The target is a PadR family transcriptional regulator from Dactylosporangium. Its binding site centers on a pair of strands and the loop between them, with neighboring helices and loops forming the rim.

Target sequence: MHSTLLHVDTTQLLKGVLDLAVLAVLRDEDGYGYDILRRLRSAGLDEVGDASVYGTLRRLFQAGMLTTYVVPSESGPHRKYYALNAAGRTQLGASGKVWRGFATTMDQLIGETS

The starting design is a 93-residue minibinder: SEEEIEEEAKRLMKRLQNQAAAEKAAAEAGIDLDSDDEYSLSKEERRRLFSEFISFVKAHPKYLHLYEAYKKLLKELGLTGLLKLLEEVWEEQ

Here is the predicted structure of the unmutated complex.
């Protein structure tokens, strides 16, 4: 019999909210895939991987939430940037509101940690 | 709100100008930007970019001059395929 504790980290929690996190990062500034990954990790989502970010970007684009464009580079490769469009900004607002209600409920169910 | 609309116009134009510059550079180098990868736009992605710009201009007619300026830019750069696509999206909406 191995450990009775499940491995816990933010990875399990992220499975339900990565779309929202990517929308939130793009609200602040347009970004290319690696840049978005770095911003997510800098915000504390250290377990986020490349494939998850690119899969999320593709899903959000197909849902009509994003536009893309290429920025020429003086010395490196051109990069594809992602941006929220109007639908993406609306989605962020709506999903953010739902998240805040959900987070409040979960905090109350779990109890205070202080 | 009027300040937010003006900022949106600036963001959209910067994106369009960046894309036109990239398309021009690729055309001069003989590079195909029509792949779905991290460094180029597919036709669908180009259409999305134009659709968002056109929707903005049609919703805010004071910015119609931006649509005309962008068409002129594409003509000056010789990007006739993109110009056709832009006009195609304009007529669809």
């Amino acid at each position: 019999m191995h450990s009775t504790l499940l491995h816990v980290d933010t990875t399990q929690l992220l499975k339900g909210v990565l779309d929202l996190a990517v929308l939130a990062v793009l609200r602040d500034e347009d970004g290319y895939g690696y840049d978005i990954l770095r911003r997510l990790r800098s915000a504390g989502l250290d377990e986020v991987g490349d494939a998850s970010v690119y899969g999320t970007l593709r899903r959000l684009f197909q849902a009509g939430m994003l536009t893309t464009y290429v920025v020429p580079s003086e010395s490196g490769p051109h990069r594809k940037y992602y941006a929220l469009n109007a639908a993406g900004r609306t989605q962020l607002g709506a999903s953010g509101k739902v998240w805040r209600g959900f987070a409040t409920t979960m905090d109350q169910l779990i109890g205070e940690t202080s | 709100s009027e300040e937010e609309i003006e900022e949106e116009a600036k963001r959209l134009m910067k994106r369009l100008q960046n894309q036109a510059a990239a398309e021009k550079a690729a055309a001069e180098a003989g590079i195909d930007l029509d792949s779905d990868d991290e460094y180029s736009l597919s036709k669908e992605e180009r259409r999305r970019l134009f659709s968002e710009f056109i929707s903005f201009v049609k919703a805010h007619p004071k910015y119609l001059h931006l649509y005309e300026a962008y068409k002129k830019l594409l003509k000056e750069l010789g990007l006739t395929g993109l110009l056709k696509l832009l006009e195609e999206v304009w007529e669809e909406q």

All structures and binding outcomes described here come from computational prediction, and none is measured.

At the start, the binder's first helix lies along target Y69 to P72, the loop that follows runs past target K80, and the second helix meets target F61, T67 and N85. Each round edits the best design so far, called the reference, and is compared with it. Edits always refer to binder residues.

Round 1 makes R15F/N18D in the first helix. In their presence, predicted binding appears about the same. F15 keeps the arginine's packing on target Y69 but cannot form its salt bridge to target D30, and position 18 shifts from target V71 to P72. Binder R11 picks up D30 and leaves the like-charged target R89, which may offset the losses, including those of the binder's E8 salt bridge and Q19 hydrogen bond. The starting design remains the reference.

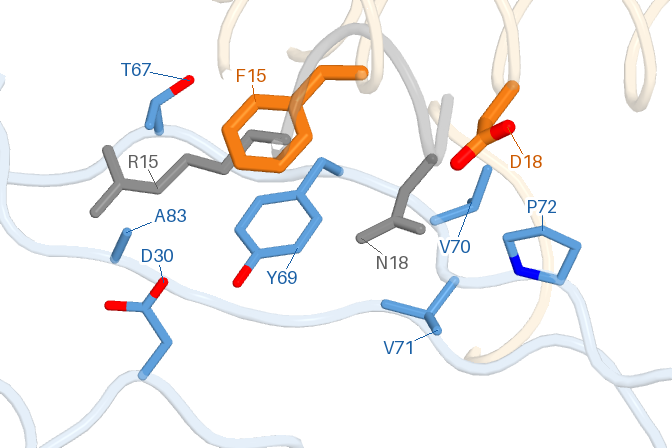
R15F/N18D near target D30, Y69, V71 and P72, with old side chains in gray, new ones in orange and target residues in blue. Each close-up shows one of several predicted models, with close polar atoms joined by dashes; some don't hold up in repeat predictions, and the text doesn't count them.

Round 2 tests D36E in the binder's loop, and the computed verdict is neutral. D36 forms a salt bridge with target K80, whereas the longer glutamate finds no lasting partner. The bridge from binder E8 to target R89 also goes, so neither pairing seems essential. The edit is not kept.

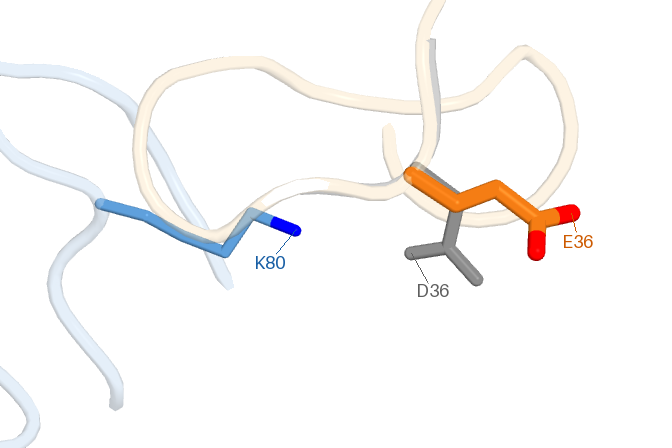
D36E beside target K80.

Round 3 makes E38R in the same loop. When it is modeled, the complex is stabilized. The glutamate hydrogen bonds to target Y54 and pairs backbone to backbone with target K80, while the arginine only grazes K80. These contacts do not explain the gain. The E38R design becomes the reference.

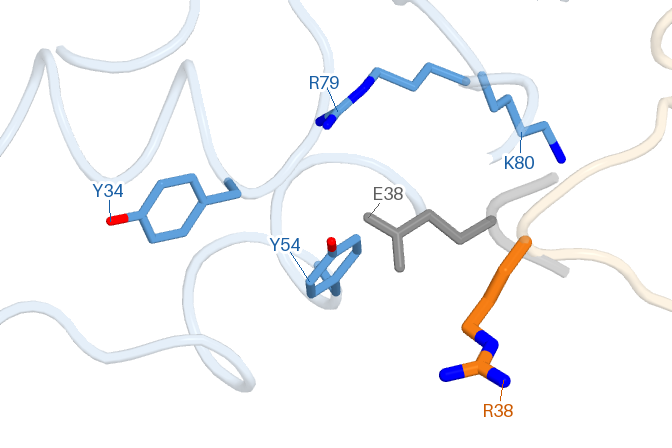
E38R with target Y34, Y54, R79 and K80.

Round 4 introduces Q19L/E44K, one edit in each interface helix, and leaves predicted binding much as it is. Leucine has no amide to replace the hydrogen bond from Q19 to the backbone of target V70, and K44 only brushes target F61, where E44 rests against the ring. Binder A22 and E45 find new packing, on target H78 and on target T68 and K80 respectively, which may compensate. Neither edit is carried forward.

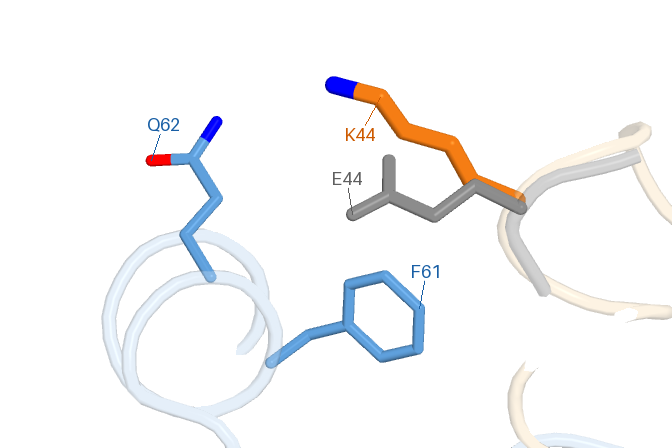
E44K beside target F61 and Q62.

Round 5 places L41N in the loop, and with it predicted binding appears enhanced. The leucine lies against target T68, Y69, V70 and K80. Asparagine retains the V70 contact and hydrogen bonds to T68. A plausible reading is that this partly polar patch suits a small amide better than a purely hydrophobic side chain. L41N joins E38R in the reference.

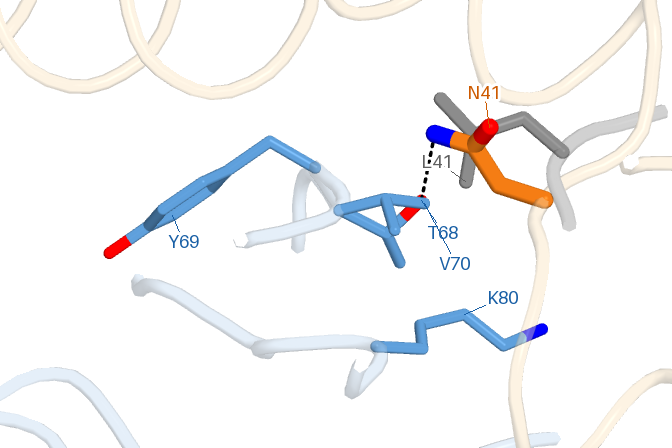
L41N among target T68, Y69, V70 and K80.

Round 6 tests R38I/E44W, in the loop and second helix. The computed verdict is a large loss. In the reference, R38 lightly touches target K80 and E44 leans on target F61. The variant cannot be placed reliably on the target, so there are no new contacts to read. A branched isoleucine could constrain the loop, or tryptophan could crowd F61, but the two effects cannot be separated. Both edits are dropped.

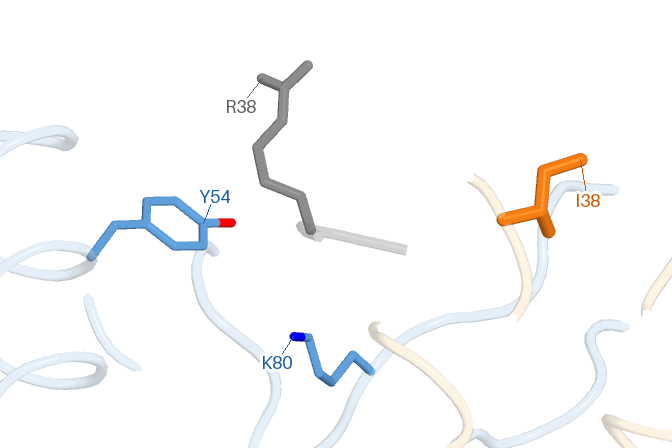
R38I near target Y54 and K80, with the variant laid onto the earlier design's pose.

Round 7 combines S40G in the loop with E52D in the second helix. When the pair is modeled, the complex is more stable. Position 40 has only marginal contact with target V70 and K80 either way. The shorter D52 keeps the hydrogen bond and packing with target N85 and adds a hydrogen bond to target T67, while binder R38 gains a salt bridge to target D50. Aspartate may fit between its two polar partners better, and glycine may let the loop settle, but neither edit is tested alone. The reference is now E38R/S40G/L41N/E52D.

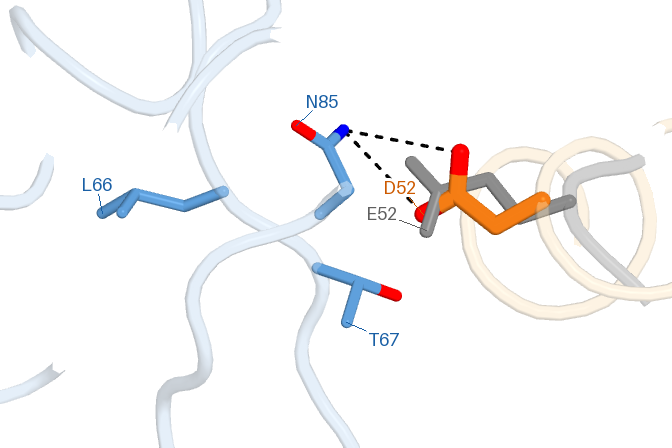
E52D with target L66, T67 and N85.

Round 8 puts A25L in the first helix, which leaves expected binding essentially unchanged. Alanine scarcely reaches target H78, whereas leucine lies against both P72 and H78. Extra contact with this target loop brings no evident benefit, and the reference keeps A25.

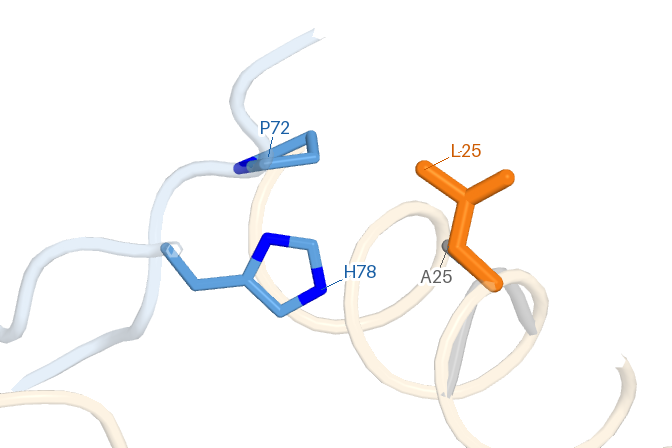
A25L beside target P72 and H78.

Round 9 makes L49D/D52E in the second helix. With these edits, predicted binding appears greatly diminished. In the reference, the L49 backbone hydrogen bonds to target T67, and D52 bonds to target T67 and N85. The variant has no dependable binding arrangement. Since earlier designs dock with E52, suspicion falls on L49D, which replaces a hydrophobic side chain with a charge one turn from another acid, though this round does not isolate it. The reference stands.

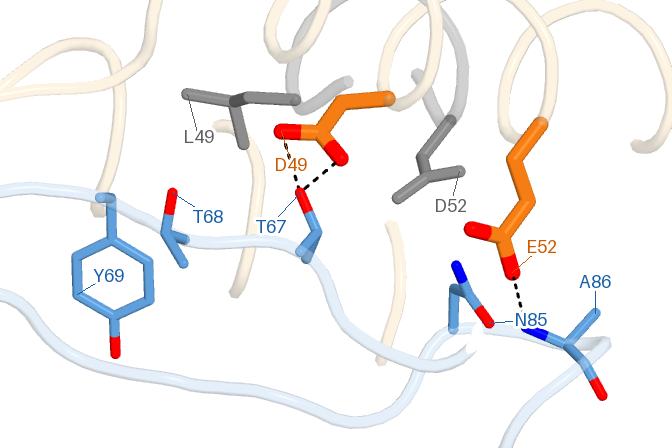
L49D/D52E near target T67, T68, Y69 and N85.

Round 10 tests Q19L/Y39N, in the first helix and loop. The verdict is a large predicted loss. Q19 packs against target Y69 and V70 and hydrogen bonds to the V70 backbone, but leucine hardly meets V70. Y39 covers target P77 and H78, while asparagine reaches only H78. Binder A21 also leaves target P72, and the R38 backbone bond to target K80 gives way to one from G40. Q19L is tolerated in round 4, but with another partner edit and an earlier reference, so the blame cannot go to Y39N alone. Neither edit is kept.

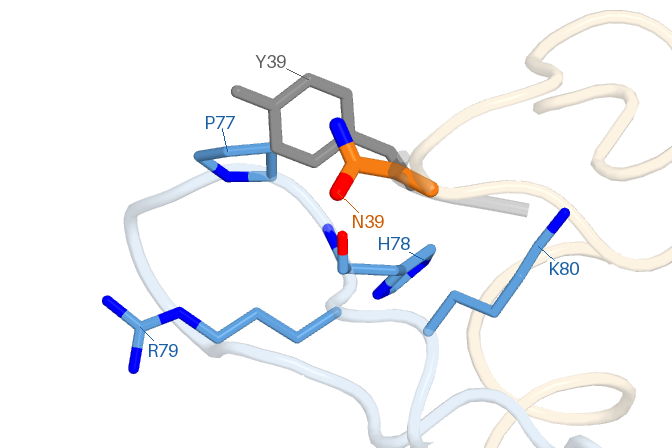
Y39N with target P77, H78, R79 and K80.

Round 11 makes Q19S alone, and the modeled complex is destabilized. Serine only skims target Y69 and V70, and is probably too short to make glutamine's hydrogen bond to the strand backbone. The binder's loop changes too: Y39 loses target H78, and G40 again replaces R38 as a backbone partner of target K80. This suggests that Q19 helps seat more than its own helix in this reference, and it stays.

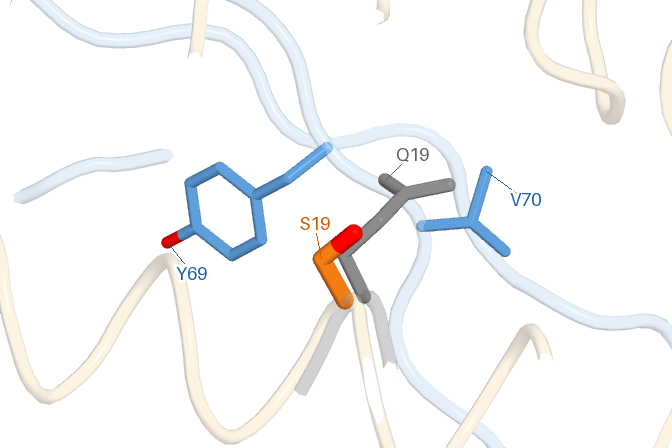
Q19S beside target Y69 and V70.

Round 12 introduces Y39Q/E44T, in the loop and second helix, and leaves predicted binding about level. Glutamine lies against target P77 and H78 as tyrosine does, and threonine takes over the glutamate's contact with target F61. It seems that neither a ring at 39 nor a charge at 44 is required when the packing survives. The reference is unchanged.

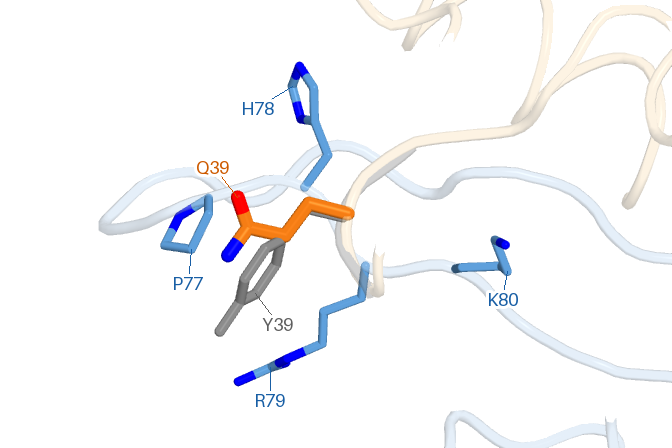
Y39Q with target P77, H78, R79 and K80.

Round 13 places R38H in the loop. In its presence, computed binding appears unaffected. Histidine gives up the arginine's salt bridge to target D50 but preserves the packing on target Y54 and the backbone pairing with target K80. The salt bridge therefore looks dispensable. The reference retains R38.

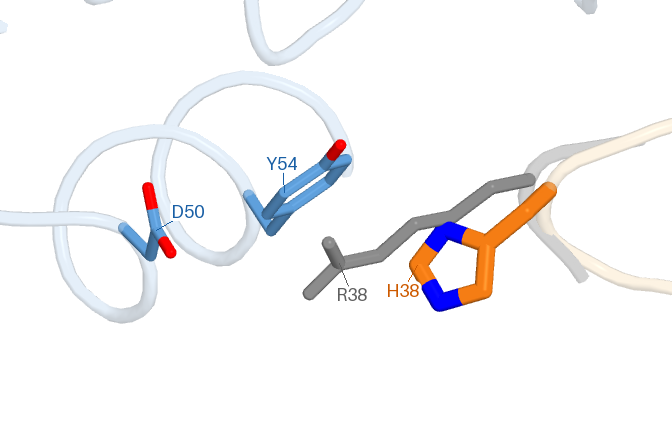
R38H beside target D50 and Y54.

Round 14 tests R15Y/D37N, in the first helix and loop, and the predicted verdict is neutral. Tyrosine keeps the contacts with target Y69 and A83 and adds T67. It sheds both the salt bridge to target D30 and the like-charge approach to target R89, and binder K14 takes up D30. Position 37 bonds to target K80 through its backbone, which asparagine does just as aspartate does. Neither edit is adopted.

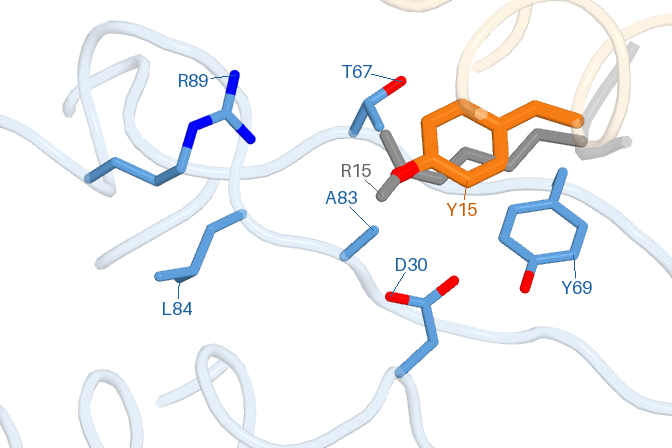
R15Y among target D30, T67, Y69, A83 and R89.

Round 15 makes E45T in the second helix. When it is modeled, the complex is strongly destabilized. E45 packs against target F61 and K80 and forms a salt bridge with the lysine. The short, neutral threonine keeps only F61. Binder Q19 also loses its packing on target V70, Y39 its packing on target P77, and R38 its backbone bond to K80. The glutamate may hold K80 in place for the binder's loop, which would explain how far the damage spreads. The edit is rejected.

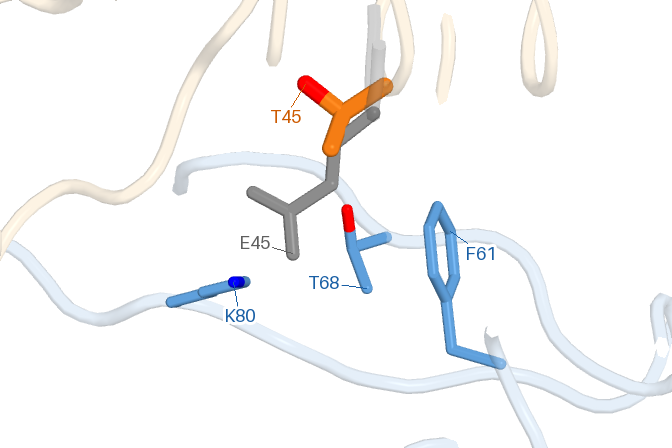
E45T with target F61, T68 and K80.

Round 16 introduces R11Y in the first helix, which sharply weakens predicted binding. The only notable interaction of R11 is an approach to the like-charged target R89, yet with tyrosine there the binder has no well-defined position on the target. The contacts do not account for this result. The reference keeps R11.

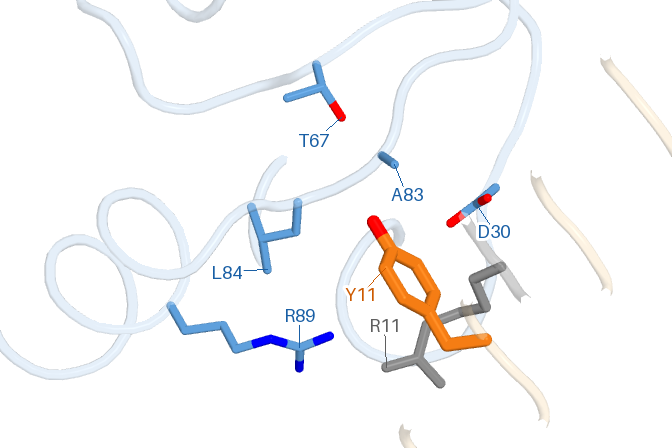
R11Y near target D30, T67, A83, L84 and R89.

The best design overall is the one from round 7, E38R/S40G/L41N/E52D. It is predicted to bind far better than the start, and its interface is modeled with confidence.

Final sequence: SEEEIEEEAKRLMKRLQNQAAAEKAAAEAGIDLDSDDRYGNSKEERRRLFSDFISFVKAHPKYLHLYEAYKKLLKELGLTGLLKLLEEVWEEQ

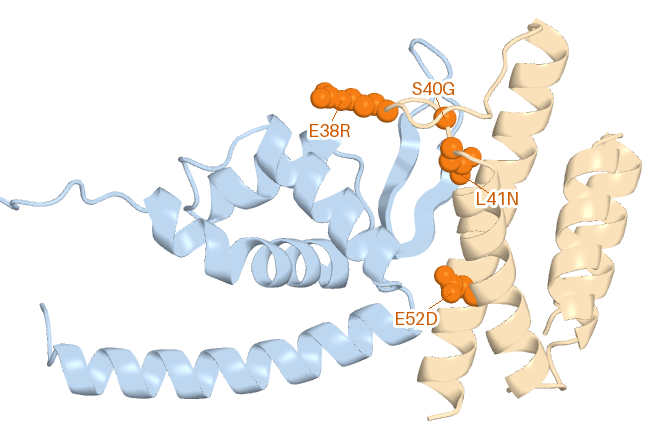
The whole final complex, with the target in pale blue, the binder in pale orange and side chains that differ from the start as orange spheres.

Against this target, the predictions favor a binder that combines packing along the strands with polar groups of suitable reach. The clearest cases are a long acid at binder position 45, lying against target F61 and pairing with K80, and glutamine at 19, reaching the backbone of target V70. Arginine is strongly preferred to tyrosine at 11, for reasons that remain unclear. Asparagine does better than leucine at 41, although its hydrogen bond to target T68 does not persist in the final model. Aspartate at 52, bridging target T67 and N85, is favored together with glycine at 40. At 38, arginine improves on glutamate, and histidine serves about as well, with both resting on target Y54 and pairing with the K80 backbone.

The predictions disfavor shortening 19 to serine or 45 to threonine, as well as the pairs R38I/E44W, L49D/D52E and Q19L/Y39N. They tolerate aromatic residues at 15 and the Y39Q/E44T combination, where packing is preserved, and give no reward for a larger side chain at 25. Among the salt bridges, those to target D50 and R89 appear expendable, and the one to protect runs from binder E45 to target K80.